The starting design is a 64-residue minibinder, modelled with its second and third helices against a largely loop-built surface of its target, subtilisin inhibitor 1 from flowering plants.

Target: MAEEKQQGSISPQELASPTKTRWPELVGVSADEAEKKIKEDMPDAHIQVVPPNTPVTLDFRFNRVRLFVDESNKVIEAPTIG

Starting design: SEEEERELQRLRREARQRLERLGEEEEFERFYQGLRENPRFTIRQRRGLYQNLLERIEAAERAQ

The binder's Phe31, Leu35, Phe41, Leu49 and Leu53 gather around the target's Phe60 and Phe62. Along the third helix, binder Asn52 and Arg56 hydrogen-bond to the target's backbone, and Glu55 pairs with target Arg22.

Every structure and binding outcome here is computed, not measured. Substitutions are always in the binder, and each design is compared with the template, the best design so far.

## Design 1

Binder Glu24 and Arg56 rest on target Leu58, Arg56 also bonds to the backbone of target Asp59 and Gly82, and Arg40 grazes target Gln13. If we swap glutamate 24 to arginine, arginine 40 to serine and arginine 56 to leucine, does the predicted hold change?

Result: Yes, the modelled hold is far weaker. Arg24 and Leu56 still meet target Leu58, but the binder shifts, and its Phe31 and Leu35 leave target Phe62. Leucine's side chain cannot hydrogen-bond, which may contribute, though the substitutions cannot be judged separately.

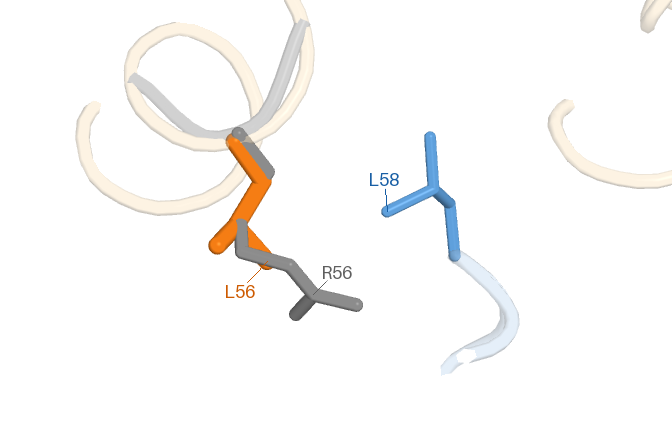
Arginine 56 to leucine beside target Leu58, with the old side chain gray, the new one orange and the target blue. Only one of the repeated predictions is pictured each time, with dashes for its possible hydrogen bonds; a bond that most other predictions lack is treated as absent in the text.

## Design 2

Binder Phe31 touches target Phe60 and Phe62. What happens to predicted affinity with phenylalanine 31 to tyrosine?

Result: Predicted affinity falls sharply. Tyr31 keeps only target Phe60, and as the binder shifts, its Leu49 also loses Phe62. The added hydroxyl probably fits poorly in this close, oily cluster.

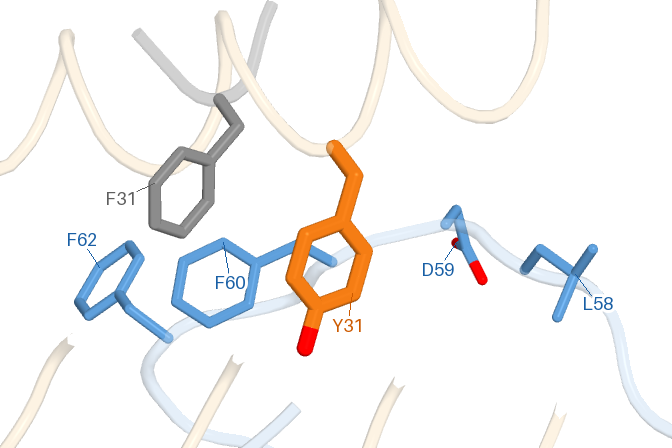
Phenylalanine 31 to tyrosine, with target Phe60 and Phe62.

## Design 3

Beside Phe31, binder Gly34 skims target Phe62, while Asn52 bonds to the backbone of target Thr21 and Ile81. Do phenylalanine 31 to isoleucine, glycine 34 to leucine and asparagine 52 to serine enhance predicted binding?

Result: No, they greatly reduce computed binding. Leu34 reaches target Phe62 in a shifted pose, but Ile31 keeps only Phe60 and Ser52 only Thr80. Serine may be too short to make asparagine's backbone bonds, one of several possible causes.

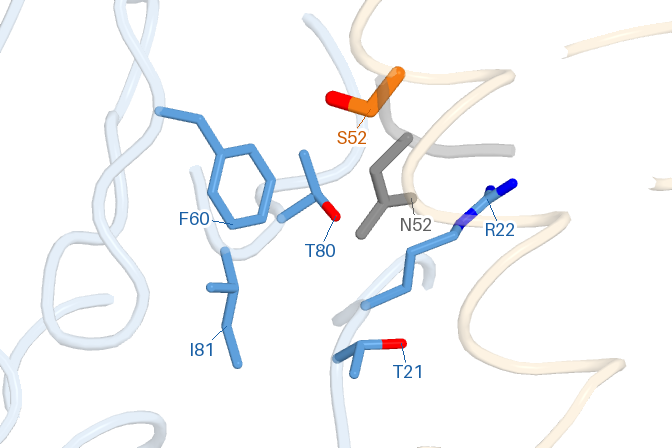
Asparagine 52 to serine, with target Thr21, Thr80 and Ile81.

## Design 4

Binder Glu27 lies against target Asp59, Leu49 nestles among target Thr21, Phe60, Phe62 and Ile81, and Glu55 forms a salt bridge with target Arg22. Is predicted binding preserved with glutamate 27 to glutamine, leucine 49 to methionine and glutamate 55 to isoleucine?

Result: No, it is predicted to be much reduced, and the binder sits differently. Gln27 bonds to the backbone of target Asp59, but Met49 misses Phe62 and uncharged Ile55 has no steady partner. Those losses plausibly outweigh the new bond.

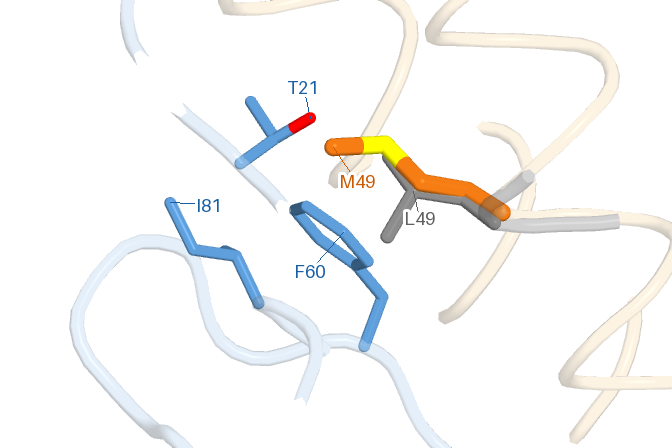
Leucine 49 to methionine, with target Thr21, Phe60 and Ile81.

## Design 5

Binder Phe31, Leu35 and Leu49 all touch target Phe62. With phenylalanine 31 to methionine, leucine 35 to tyrosine and leucine 49 to tyrosine, is the binder expected to bind more tightly than the template?

Result: No, expected binding is far weaker, with no reliable placement of the binder. Two bulky tyrosines might overcrowd the cluster, but there are no trustworthy contacts to check.

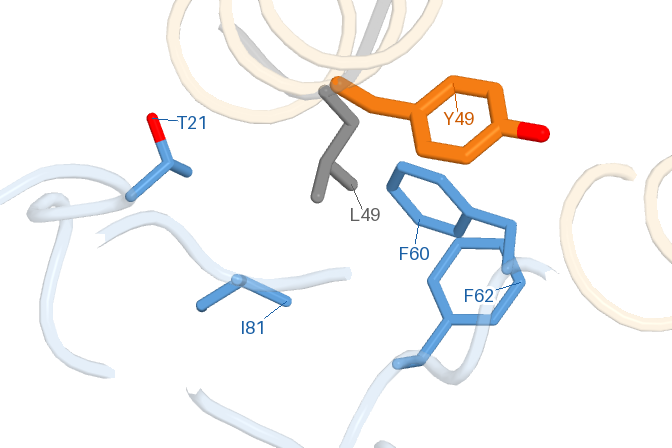
Leucine 49 to tyrosine, with target Thr21, Phe60, Phe62 and Ile81.

## Design 6

Binder Leu49 sits between the target's two phenylalanines and its Thr21 and Ile81. If we swap just leucine 49 to phenylalanine, does the modelled grip differ?

Result: Yes, it is modelled to lose much of its grip. Phe49 touches the same residues, yet the binder shifts and its Asn52 loses both backbone bonds. The larger ring seems to push the helix out of position.

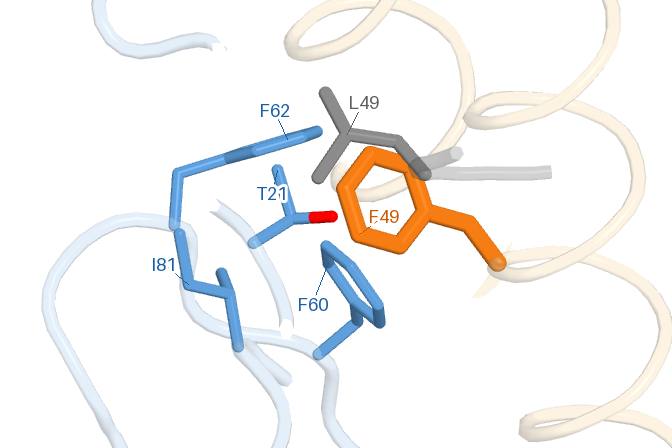
Leucine 49 to phenylalanine, with target Thr21, Phe60, Phe62 and Ile81.

## Design 7

The template's Leu49 reaches from target Thr21 across to Phe62. What happens to computed affinity with leucine 49 to alanine?

Result: Computed affinity drops steeply, and no dependable pose emerges. Alanine presumably leaves the hollow unfilled. Together with the phenylalanine result, this suggests a narrow tolerance for size.

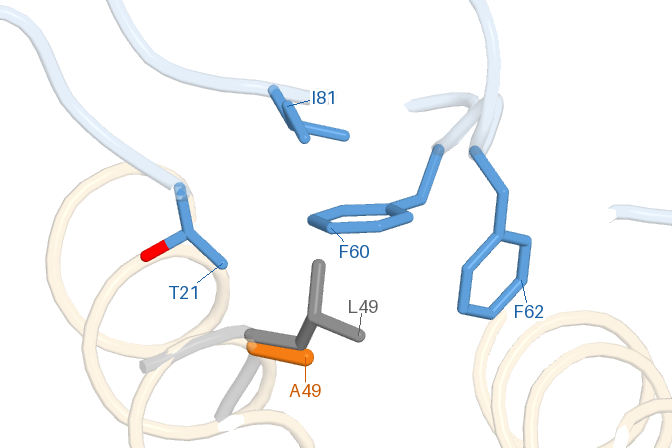
Leucine 49 to alanine, with target Thr21, Phe60, Phe62 and Ile81.

## Design 8

Binder Phe31 and Leu49 share target Phe60 and Phe62, and Gly48 brushes target Thr21. Do phenylalanine 31 to leucine, glycine 48 to alanine and leucine 49 to isoleucine enhance modelled binding?

Result: No, modelled binding is greatly reduced. The binder shifts, Leu31 and Ile49 retain only target Phe60, and Ala48 just grazes target Arg22. Both larger residues remain hydrophobic, so shape probably matters too, although no substitution is isolated.

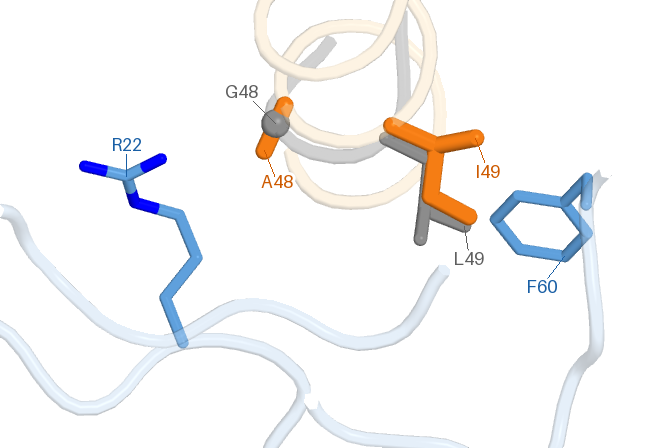
Leucine 49 to isoleucine and glycine 48 to alanine, with target Arg22 and Phe60.

## Design 9

Binder Leu35 and Phe41 cover target Phe62, and Leu53 rests on target Phe60. Is predicted binding preserved with leucine 35 to lysine, phenylalanine 41 to aspartate and leucine 53 to methionine?

Result: No, the prediction is far poorer and the binder's position uncertain. Placing two charges where hydrophobic side chains met an aromatic ring is a plausible cause.

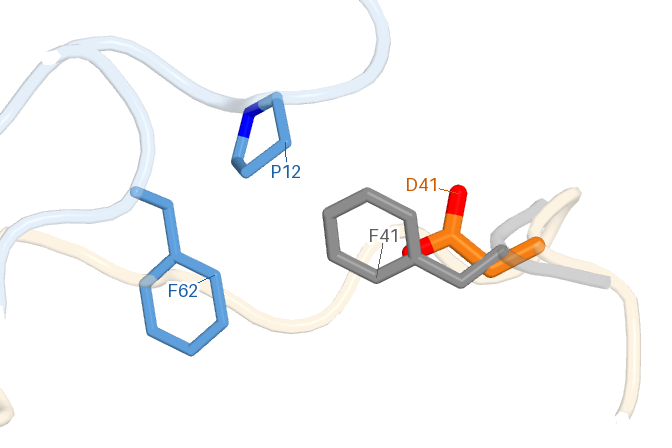
Phenylalanine 41 to aspartate, with target Pro12 and Phe62.

## Design 10

Binder Phe31 and Leu35 flank target Phe62, while Asn38 has no steady partner. Do phenylalanine 31 to tyrosine, leucine 35 to alanine and asparagine 38 to leucine give tighter predicted binding than the template?

Result: No, predicted binding is much weaker, without a credible pose. Tyr31 was already costly alone, and its companions do not rescue it.

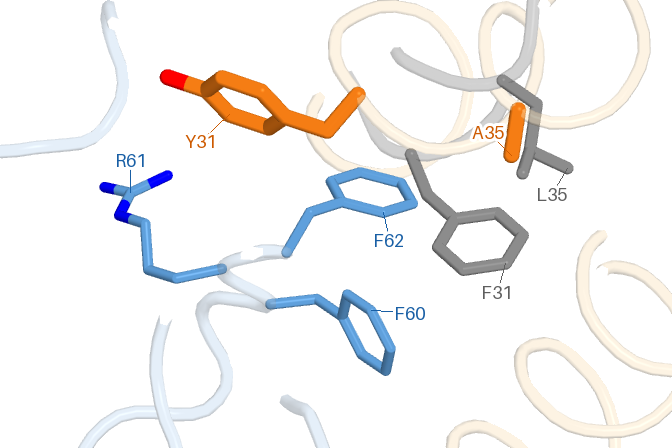
Phenylalanine 31 to tyrosine and leucine 35 to alanine, with target Phe60, Arg61 and Phe62.

## Design 11

Binder Glu24 and Glu27 touch target Leu58 and Asp59 respectively, while binder Leu22 makes no lasting contact. If we swap leucine 22 to arginine, glutamate 24 to glycine and glutamate 27 to arginine, does the computed hold change?

Result: Yes, the computed hold weakens greatly and the binder docks differently. Gly24 loses contact, and both arginines merely brush target Leu58. Arg27 forms no salt bridge with target Asp59, so an opposite charge nearby is no guarantee of pairing.

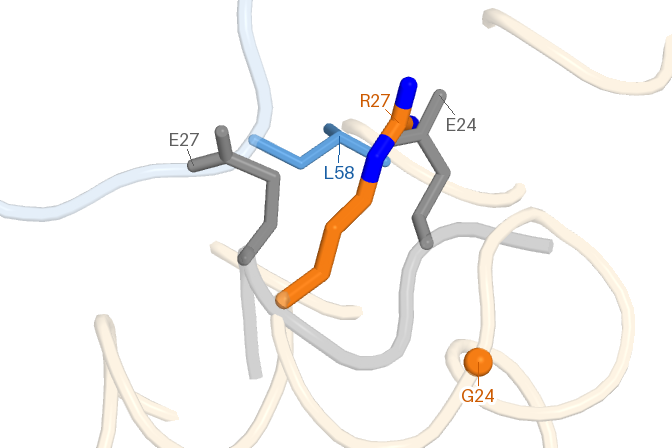
Glutamate 27 to arginine and glutamate 24 to glycine, with target Leu58.

## Design 12

Binder Leu35 leans on target Phe62. What happens to expected affinity with leucine 35 to alanine alone?

Result: Expected affinity falls, plainly but less than in the preceding designs. Ala35 still touches target Phe62, though its methyl group probably covers less of the ring.

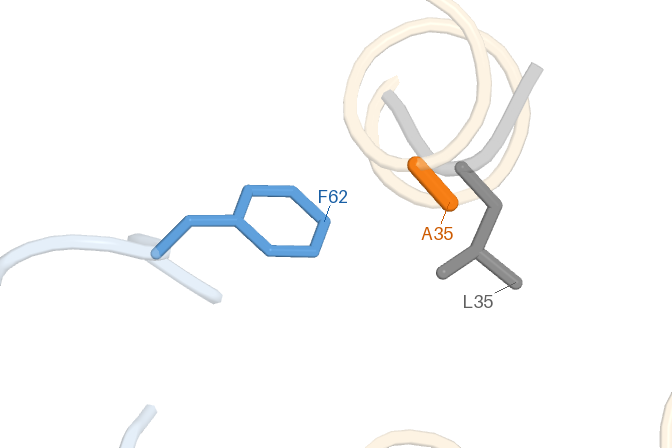
Leucine 35 to alanine, with target Phe62.

## Design 13

The template's Leu35 again has target Phe62 as its partner. Does leucine 35 to valine enhance predicted binding?

Result: No, it reduces predicted binding severely. Val35 keeps the contact, but the binder shifts and its Phe31 and Leu49 lose target Phe62. Since smaller alanine costs less, size alone cannot explain this. Valine's branching next to the backbone may suit the helix poorly.

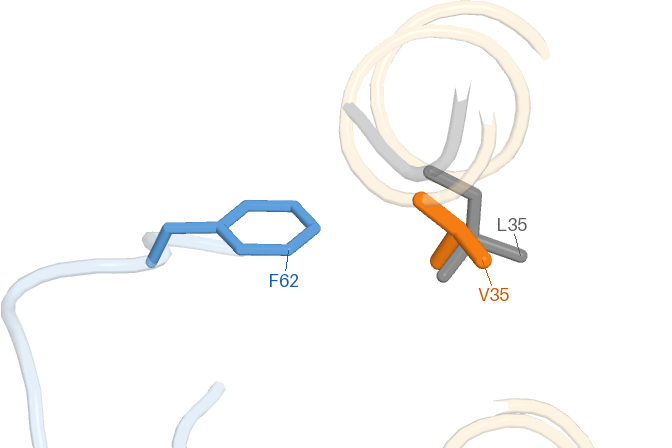
Leucine 35 to valine, with target Phe62.

## Design 14

Binder Arg56 touches target Leu58 and bonds to the backbone of target Asp59 and Gly82, close to the like charges of target Arg64 and Arg66. Is predicted binding preserved with arginine 56 to histidine?

Result: It is predicted to be preserved and improved, and this design becomes the template. His56 lies against target Phe60 and Gly82. Its mostly neutral ring probably relieves repulsion while adding aromatic packing. Leucine also removed the charge in design 1, but it lacks a ring and came with other substitutions.

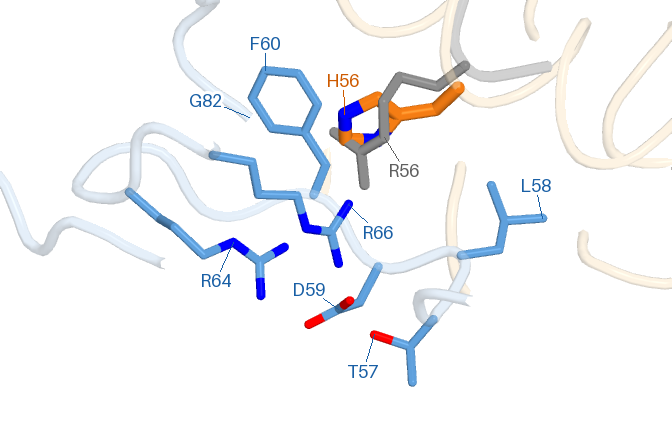
Arginine 56 to histidine, with target Phe60, Arg64, Arg66 and Gly82.

## Design 15

In the His56 template, Leu35 meets target Phe62, Ala60 rests on target Leu58, and Ile57 grazes that same leucine. Do leucine 35 to glutamate, isoleucine 57 to alanine and alanine 60 to arginine tighten modelled binding?

Result: No, modelled binding is far weaker and the placement unreliable. Charged residues now replace two hydrophobic contacts, and either could be responsible.

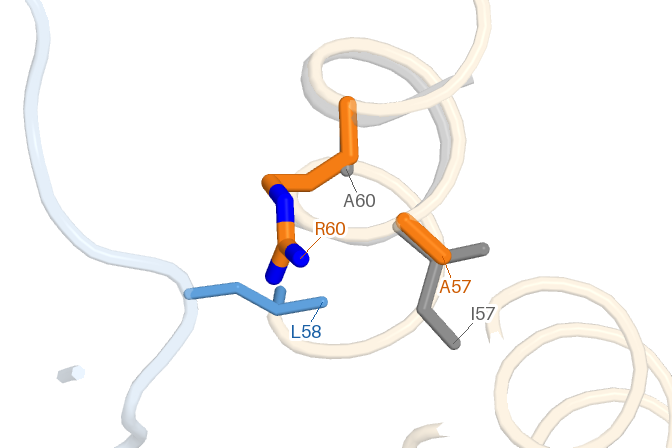
Alanine 60 to arginine and isoleucine 57 to alanine, with target Leu58.

## Design 16

Binder Leu22 now skims target Leu58, Glu24 lies against it, and Glu55 pairs with target Arg22. If we swap leucine 22 to histidine, glutamate 24 to threonine and glutamate 55 to methionine, does the predicted hold differ?

Result: Yes, the predicted hold is much poorer, and no trustworthy pose is found. Methionine cannot form the salt bridge, echoing design 4, but neither design tests that loss alone.

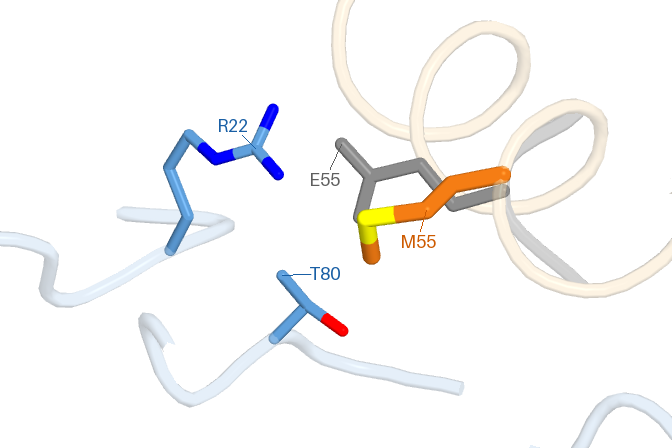
Glutamate 55 to methionine, with target Arg22 and Thr80.

## Design 17

In the binder's loop, Phe41 touches target Phe62, while Asn38 and Thr42 have no steady partners. What happens to computed affinity with asparagine 38 to arginine, phenylalanine 41 to leucine and threonine 42 to serine?

Result: Computed affinity rises, and all three substitutions join His56 in the template. Arg38 now lies against target Phe62, Leu41 and Ser42 make no lasting contact, and Asn52 stops touching target Phe60. Arginine's long chain and flat charged tip can suit an aromatic ring, but the gain belongs to the set.

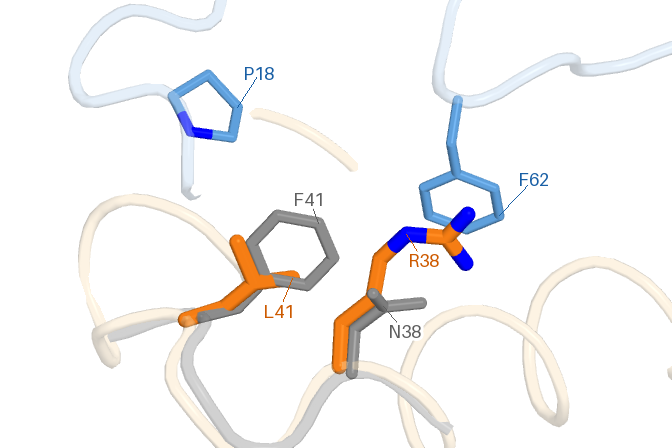
Phenylalanine 41 to leucine and asparagine 38 to arginine, with target Pro18 and Phe62.

## Design 18

Binder Gln45 bonds to the backbone of target Pro18 and touches Thr19. Does glutamine 45 to methionine enhance predicted binding?

Result: No, predicted binding is essentially unaltered, so the template keeps Gln45. Met45 spreads along the target from Pro18 to Thr21, and this wider packing perhaps just offsets the lost hydrogen bond.

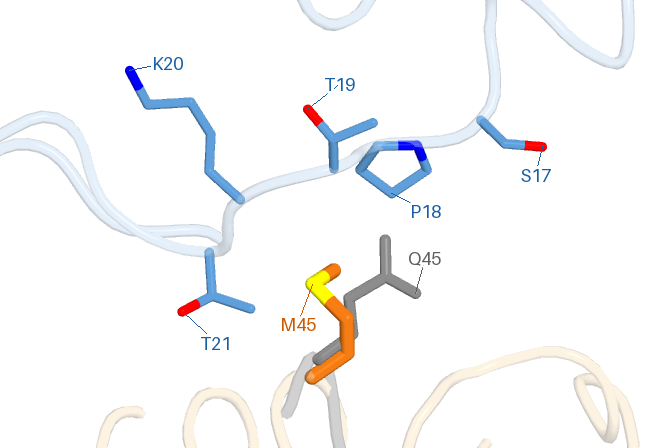
Glutamine 45 to methionine, with target Pro18, Thr19, Lys20 and Thr21.

## What the target asks of a binder

The best overall is design 17, carrying Arg38, Leu41, Ser42 and His56. Its interface is confidently modelled, and it is predicted to bind far better than the starting design.

Final design: SEEEERELQRLRREARQRLERLGEEEEFERFYQGLRERPRLSIRQRRGLYQNLLEHIEAAERAQ

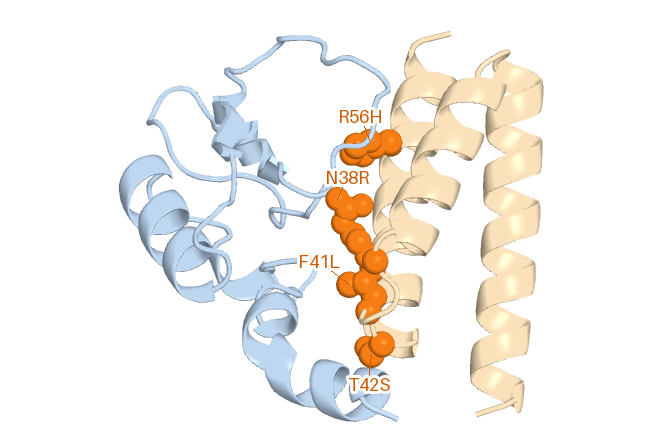
The final complex, with the target pale blue, the binder pale orange and side chains that differ from the start as orange spheres.

The predictions favor a closely fitted hydrophobic cluster around target Phe60 and Phe62: phenylalanine at binder position 31 and leucines at 35 and 49, supported by Leu53. They disfavor a hydroxyl on the ring at 31, alanine or valine at 35, and either a ring or a very small residue at 49. Phenylalanine at 41 appears dispensable when the loop also carries Arg38 and Ser42.

Around that core, the predictions favor histidine over arginine at 56, near the target's Arg64 and Arg66. In the final model, His56 also bonds to the backbone of target Asp59. They support keeping Asn52 for its backbone bonds and Glu55 for its salt bridge with target Arg22, though these were only changed alongside other residues. Position 45 accepts glutamine or methionine. Above all, the predictions favor avoiding substitutions that tip the helices away from the target's two phenylalanines, even when they create a new contact.